The binder covers a patch of β-strands, together with the loops and helix segments beside it, on a type II toxin-antitoxin system RelE/ParE family toxin from Algoriphagus. The surface mixes aromatic and aliphatic side chains with several acidic ones, and the sequence used here may be a single domain of the protein. All structures and binding effects described here are computed, and none has been measured.

Target sequence: MASEYDVTWTDFAEKQLDMIFDYYLLEAGHGIARKIVLNLIRKVEILKSFPETGQIEHLLPDEFRYLVEGNYKILYFIDSKSVVVIDVFDTRRNHTGIKRALE

The starting design is an 87-residue helical minibinder: MLTEEERKIVTKALQLKLAMGSKEKKEAEKELKELIKKAKNPKIKEALKLIFELIGGKQPRVVMDLLVMIAKGNISPEEIIEFIKSN

In silico complex, binder last:
């Protein structure tokens, strides 16, 4: 029986979700903002059972992976039985590297 | 240059530093202190202490920059120390 991983969001990753929500609240209203953020959260829930589902992030050490949901990358790493989500960012706004997306 | 073992240790320390900006702060802090205590190479030990002292939520950028530099594979413990001291 496969063990389930704990999923933890860093304060920075939660702030990124808040910023995404606020953007779509202004752009498209509460319903759409809520749906976009819930879709991101639901995507991450997959990692509880399948932590290696994400692609390896080649700009970082091999321990780092990402998921894609809509126009967003969800960056995380695996540590023992924990998944730590460290960032969520819009791929359309990052032309030169991961550093800019993490600001 | 970092040995493979040293690369893994520093990468783990940076991961723990990122986790210190989460609900798991106390556990991550304890694990990073243990890595510092166990480090045998004085320059690695110094680098880990500096990583521990980085200001948490305001410094994910410095941590991510170091991770990118480590992934490129051509960095020494001395260069890590200098980068942190300069930022």
């Amino acid at each position: 029986m496969a063990s389930e991983y704990d999923v933890t969001w860093t304060d920075f990753a939660e702030k990124q979700l808040d910023m995404i929500f606020d953007y779509y609240l202004l752009e498209a209203g509460h319903g759409i903002a809520r749906k976009i953020v819930l879709n991101l959260i639901r995507k991450v829930e997959i990692l509880k059972s399948f932590p290696e589902t994400g692609q390896i992030e080649h700009l970082l050490p091999d321990e780092f992976r990402y998921l894609v949901e809509g126009n967003y990358k969800i960056l995380y790493f695996i540590d023992s039985k924990s998944v730590v989500v460290i960032d969520v960012f819009d791929t359309r706004r990052n032309h030169t590297g991961i550093k800019r997306a993490l600001e | 240059m970092l040995t493979e073992e040293e690369r893994k240790i520093v990468t783990k320390a940076l991961q723990l530093k990122l986790a210190m900006g989460s609900k798991e702060k106390k556990e991550a802090e304890k694990e990073l202190k243990e890595l510092i205590k166990k480090a045998k190479n004085p320059k690695i030990k110094e680098a880990l202490k500096l990583i521990f002292e980085l200001i948490g939520g305001k410094q994910p950028r410095v941590v991510m920059d170091l991770l990118v530099m480590i992934a490129k594979g051509n960095i020494s413990p001395e260069e890590i120390i200098e980068f942190i001291k300069s930022n």

Helix 1 of the binder lays Q15 and L18 against the target's strand residues F64 and F77, and its G21 makes a backbone hydrogen bond with target D11. Helix 4 meets target F12, L60, P61, F64 and I86. Every mutation is in the binder, and each variant is made from, and compared with, the best design so far.

The mutation L67→A, in helix 4, is expected to enhance affinity. Leucine rests against target P61 and F64, whereas alanine only grazes them and L60. Elsewhere, binder T11 gains contact with target E63, binder Q15 hydrogen-bonds to the backbone of that residue, and binder E24 hydrogen-bonds to target S82. Removing bulk may let the rest of the binder settle more closely. A67 is carried forward.

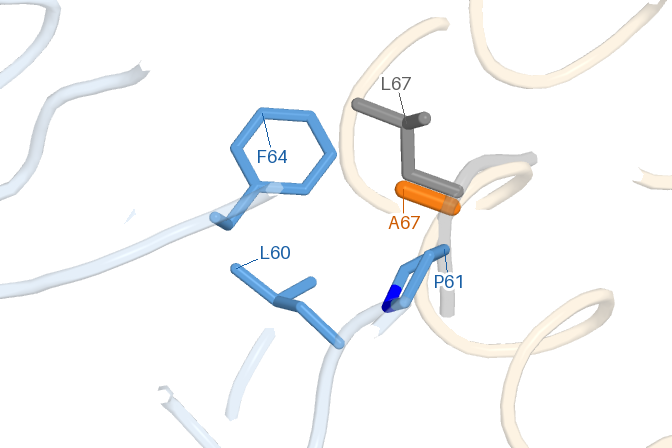
L67→A beside target L60, P61 and F64, with the old side chain in gray, the new one in orange and target residues in blue. Dashes in these pictures mark polar contacts in a single prediction; the text goes by what most predictions agree on, which may be fewer bonds.

With L18→Q, in helix 1, computed binding goes down sharply. Leucine lies against target F64, F77 and I86, and with glutamine the binder can no longer be placed reliably. The likely cost is burying an amide among nonpolar side chains, which cannot replace its hydrogen bonds to water.

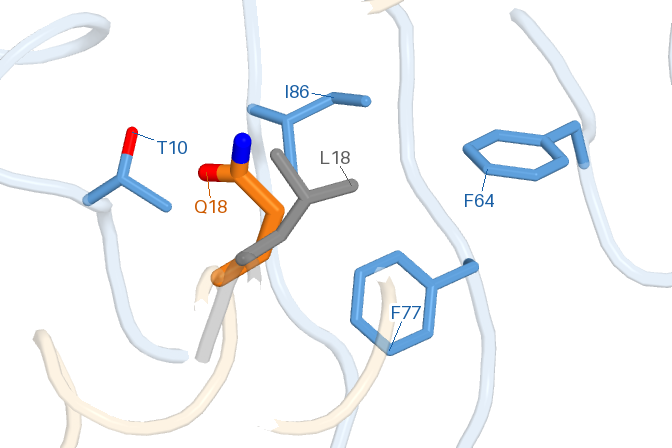
L18→Q with target T10, F64, F77 and I86.

T11→I, earlier in the same helix, leaves predicted binding about the same. Both side chains touch target P61 and E63, although E63 loses its salt bridge with binder R7 and its backbone hydrogen bond with binder Q15. A more hydrophobic residue seems to bring no net benefit beside this loop, and T11 stays.

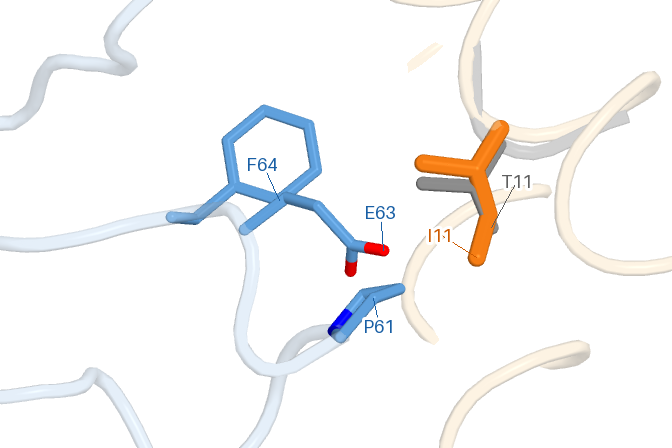
T11→I with target P61, E63 and F64.

M64→N, in helix 4, is strongly disfavored by the calculation. Methionine spans target L60, I86 and I98, while the asparagine variant has no dependable modelled position on the target. Asparagine is both shorter and more polar, so it probably lacks the reach as well as the chemistry to cover these aliphatic residues.

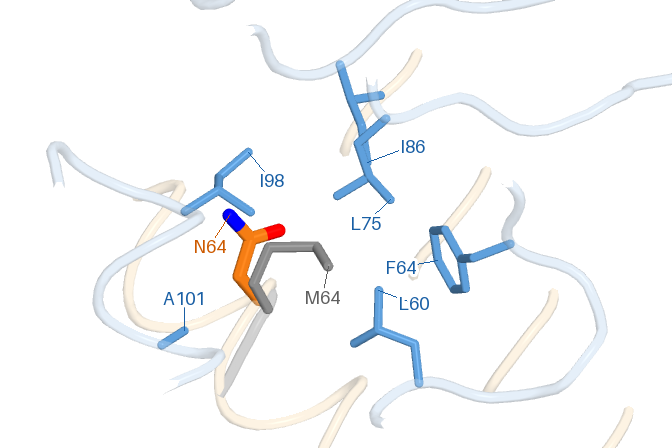
M64→N laid onto the earlier design's pose, near target L60, F64, I86 and I98.

Q15→M, in helix 1, gives a better predicted binder. Methionine gives up the hydrogen bond to the backbone of target E63, but keeps contact with F64 and F77 and also lies against E63 and D79. Binder K12 and M64 add packing with target D79 and F64, respectively, while the links from binder R7 and T11 to target E63, and from binder E24 to target S82, disappear. A flexible nonpolar chain over the aromatic pair appears to be worth more than the lost contacts. M15 is kept alongside A67.

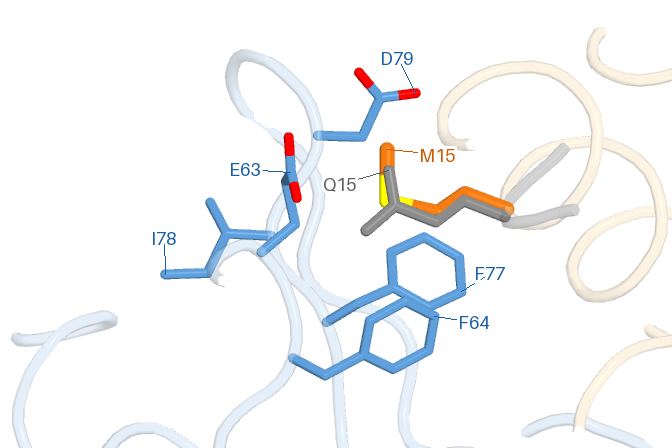
Q15→M with target E63, F64, F77 and D79.

For M15→K, the predicted effect is strongly negative. Lysine still reaches target F64 and F77 and even forms a salt bridge with D79, but methionine's packing against E63 and D79 is gone, as is that of binder K12 against D79. The new ion pair probably cannot repay the cost of drawing a charge out of water next to two aromatic rings.

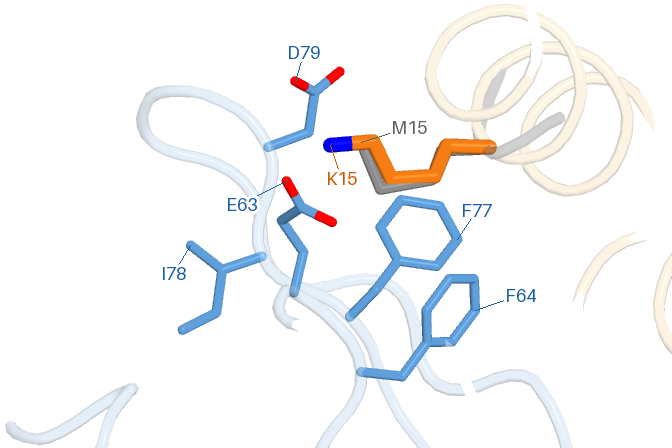
M15→K with target E63, F64, F77 and D79.

Computed binding is essentially unchanged by L18→I. Isoleucine meets the same target residues as leucine, F64, F77 and I86, although binder M64 loses contact with I86. The site seems to tolerate different branching when size and hydrophobicity are preserved. L18 is retained.

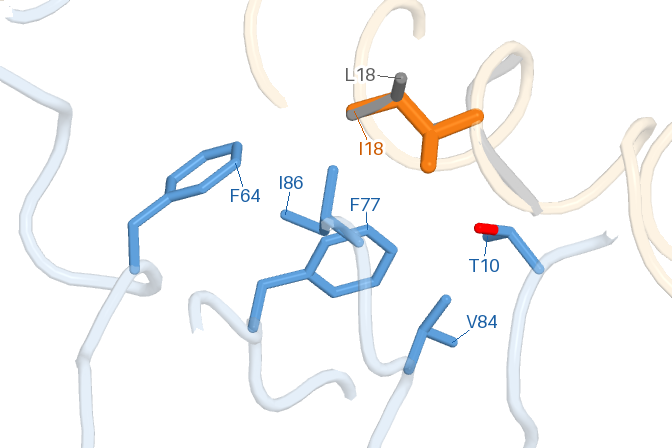
L18→I with target F64, F77, V84 and I86.

P60→Q, in helix 4, is favored by the calculation. In the best design so far, proline touches target I98. Glutamine instead lies against target F12 and hydrogen-bonds to the backbone of I86, while binder M64 loses contact with target F64 and I98. Unlike proline, glutamine can donate a hydrogen bond, and pairing with the strand backbone may explain the gain, though removing proline's constraint on the helix could also contribute. Q60 joins A67 and M15.

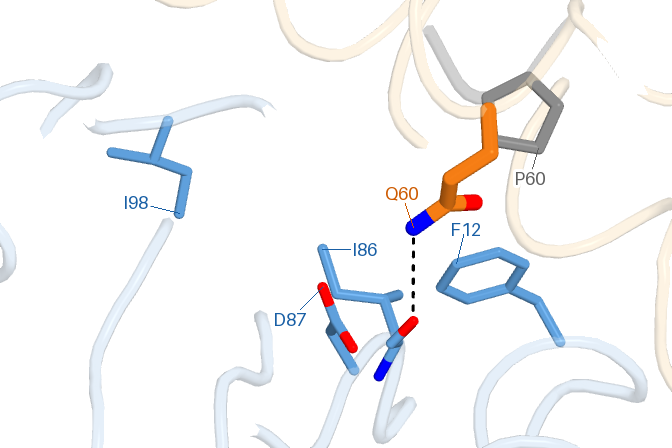
P60→Q with target F12, I86, D87 and I98.

Further along helix 4, A71→M is expected to reduce affinity. Alanine fits against target L60 and P61, and methionine keeps both contacts while adding L59. The contacts alone do not explain the loss, but a long side chain may be awkward to accommodate where a methyl group already reaches the loop.

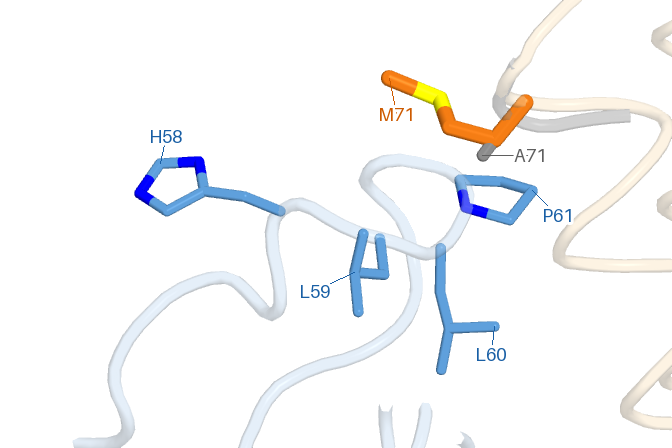
A71→M with target H58, L59, L60 and P61.

K12→E, in helix 1, yields a far poorer predicted binder. Lysine forms a salt bridge with target D79, and after the charge reversal no trustworthy arrangement of the complex emerges. Glutamate would replace attraction with repulsion at an aspartate that already has binder E31 nearby, which plausibly accounts for the size of the effect.

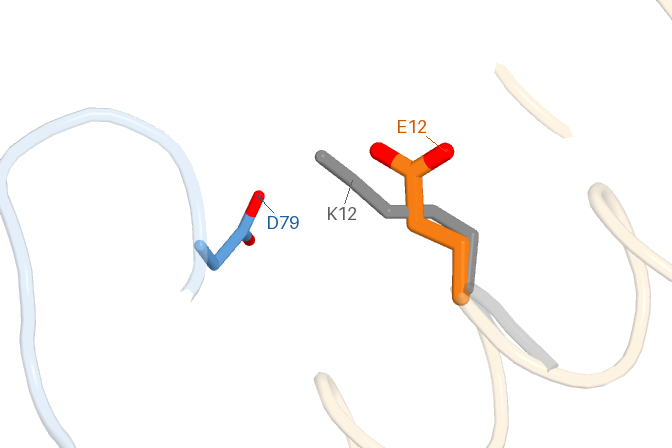
K12→E laid onto the earlier design's pose, beside target D79.

The predicted effect of V68→T, in helix 4, is neutral. Valine contacts target L102, whereas threonine, similar in shape but carrying a hydroxyl, only brushes target L59 and L60. The contact with L102 therefore appears to contribute little. The design keeps V68.

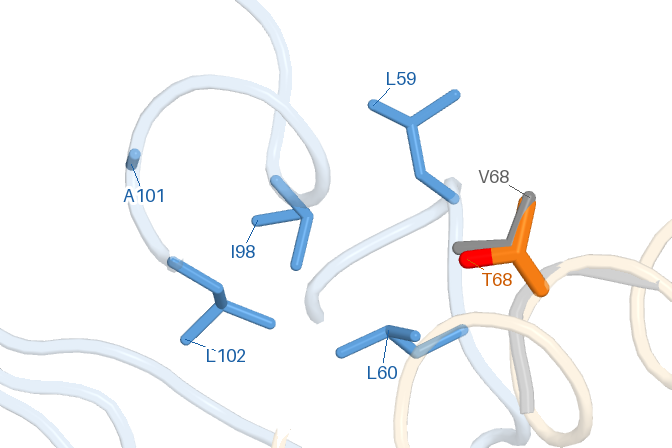
V68→T with target L59, L60 and L102.

Computed binding goes down with K23→T, in the loop after helix 1. Lysine makes only glancing contact with target T8, as threonine does with target D11, and binder R61 gains a contact with target R100. These small changes offer no clear explanation. The lysine may matter through longer-range attraction to acidic target residues, or through the shape of the loop.

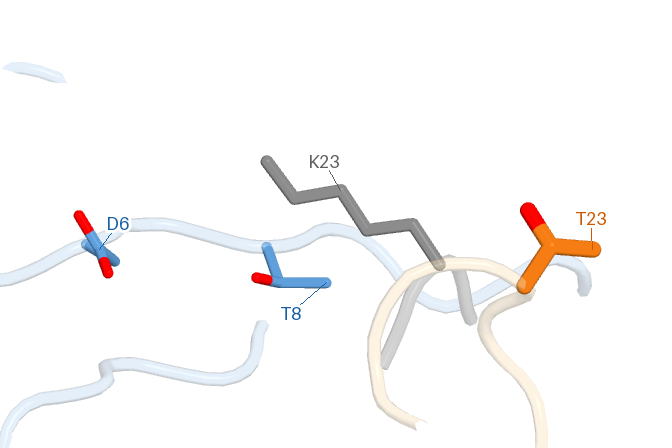
K23→T with target D6 and T8.

L18→T is disfavored by the calculation. In place of leucine's close fit with target F64, F77 and I86, threonine scarcely reaches T10, F77 and I86. Binder M15 also loses contact with target D79, while binder T11 regains target E63. Read with the glutamine and isoleucine variants, this suggests that position 18 needs a side chain that is both nonpolar and large enough to fill the site.

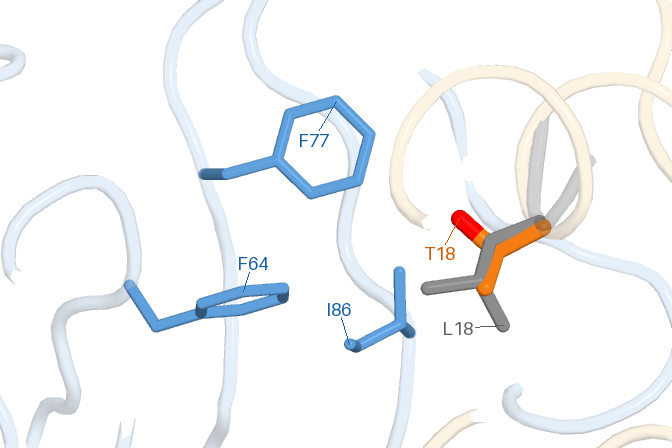
L18→T with target F64, F77 and I86.

K23→E is expected to reduce affinity greatly. Lysine's marginal contact with target T8 is lost, glutamate finds no lasting partner, and the binder shifts on the target. Reversing the charge costs more than removing it with threonine, which fits an electrostatic role near acidic residues such as target D6 and D11. This remains an inference, since the lysine forms no modelled salt bridge.

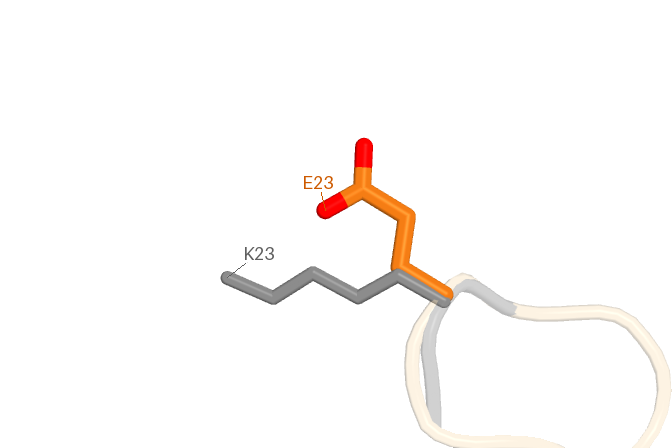
K23→E with the old binder laid onto the new pose and no target residue close enough to be drawn.

K72→Q, in helix 4, makes no appreciable difference to computed binding. Neither side chain holds a persistent contact with the target, and K72 stays. The contrast with positions 12 and 23 suggests that the location of a positive charge matters more than the binder's net charge.

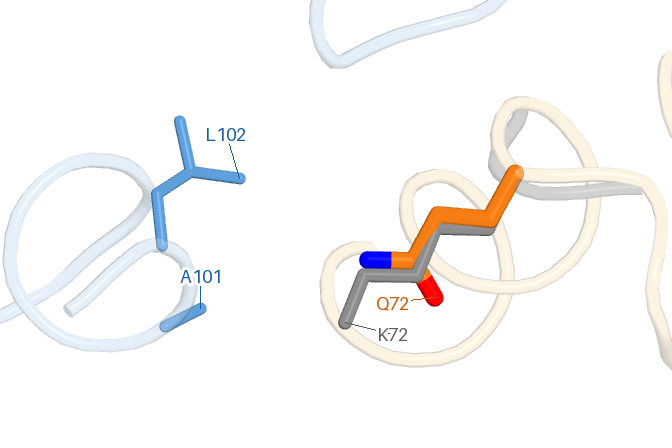
K72→Q with target A101 and L102.

With R7→S, in helix 1, predicted affinity holds about level. Arginine by now only skims target P61, and serine makes no stable contact, while binder E24 gains a hydrogen bond to target T8. The arginine appears dispensable, but serine offers no clear advantage and is not adopted.

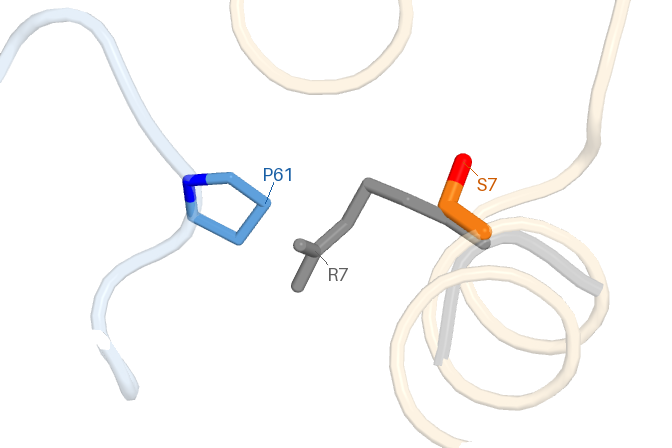
R7→S with target P61.

I70→W, in helix 4, produces a poorer predicted binder. Isoleucine lies just within reach of target P61, and tryptophan, despite its size, makes no consistent contact with the target. So small a change at the interface hardly explains the result; the large ring may instead disturb the packing of the binder's own helices.

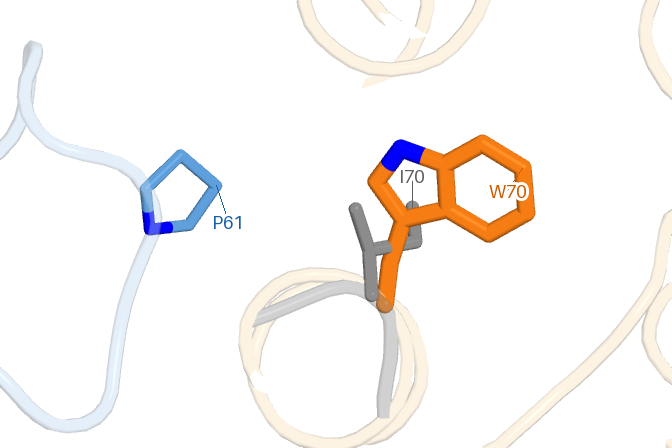
I70→W with target P61.

The calculation is largely indifferent to R61→E, also in helix 4. Neither arginine nor glutamate engages the target steadily, so this position probably faces solvent, where either charge is tolerated. R61 is left in place.

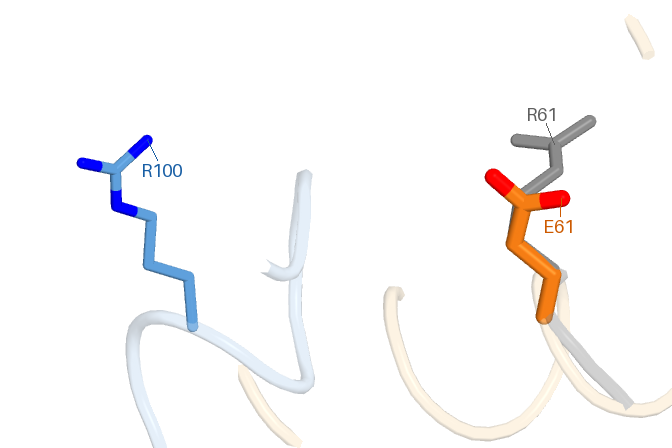
R61→E with target R100.

The best design overall carries Q15→M + P60→Q + L67→A. It is a far better predicted binder than the starting design, and its interface is modelled with confidence.

Final sequence: MLTEEERKIVTKALMLKLAMGSKEKKEAEKELKELIKKAKNPKIKEALKLIFELIGGKQQRVVMDLAVMIAKGNISPEEIIEFIKSN

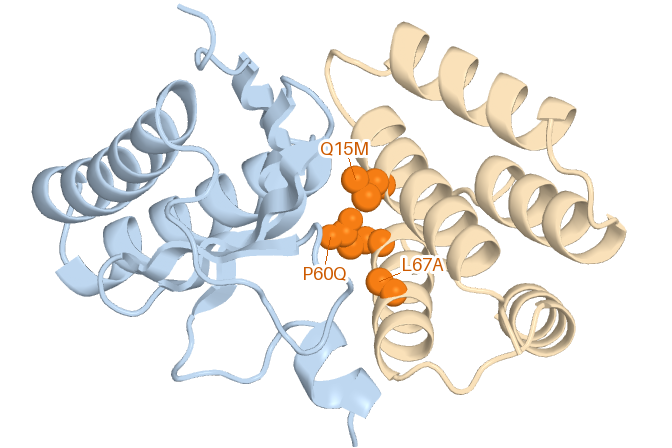
The whole final complex, with the target in pale blue, the binder in pale orange and the side chains that differ from the start as orange spheres.

Against this target, the predictions favor a binder that covers the hydrophobic strand residues with sizeable nonpolar side chains. Methionine at binder position 15 and leucine or isoleucine at 18 lie over target F64 and F77, with position 18 also reaching I86, while methionine at 64 bridges target L60 and I86. Lysine at 15, glutamine or threonine at 18 and asparagine at 64 all lower computed binding. Where helix 4 passes the target's L60 and P61 loop, the predictions favor less bulk: alanine over leucine at 67, alanine over methionine at 71, and isoleucine over tryptophan at 70.

Around this nonpolar center, the predictions favor glutamine at binder position 60, which reaches the backbone of target I86, lysine at 12, paired with target D79, and lysine at 23, although it makes little direct contact. Glutamate in place of either lysine is among the most strongly disfavored changes. Binder positions 7, 11, 61, 68 and 72 each accept the one substitution tried with little predicted effect, and are the likeliest places for the sequence to vary.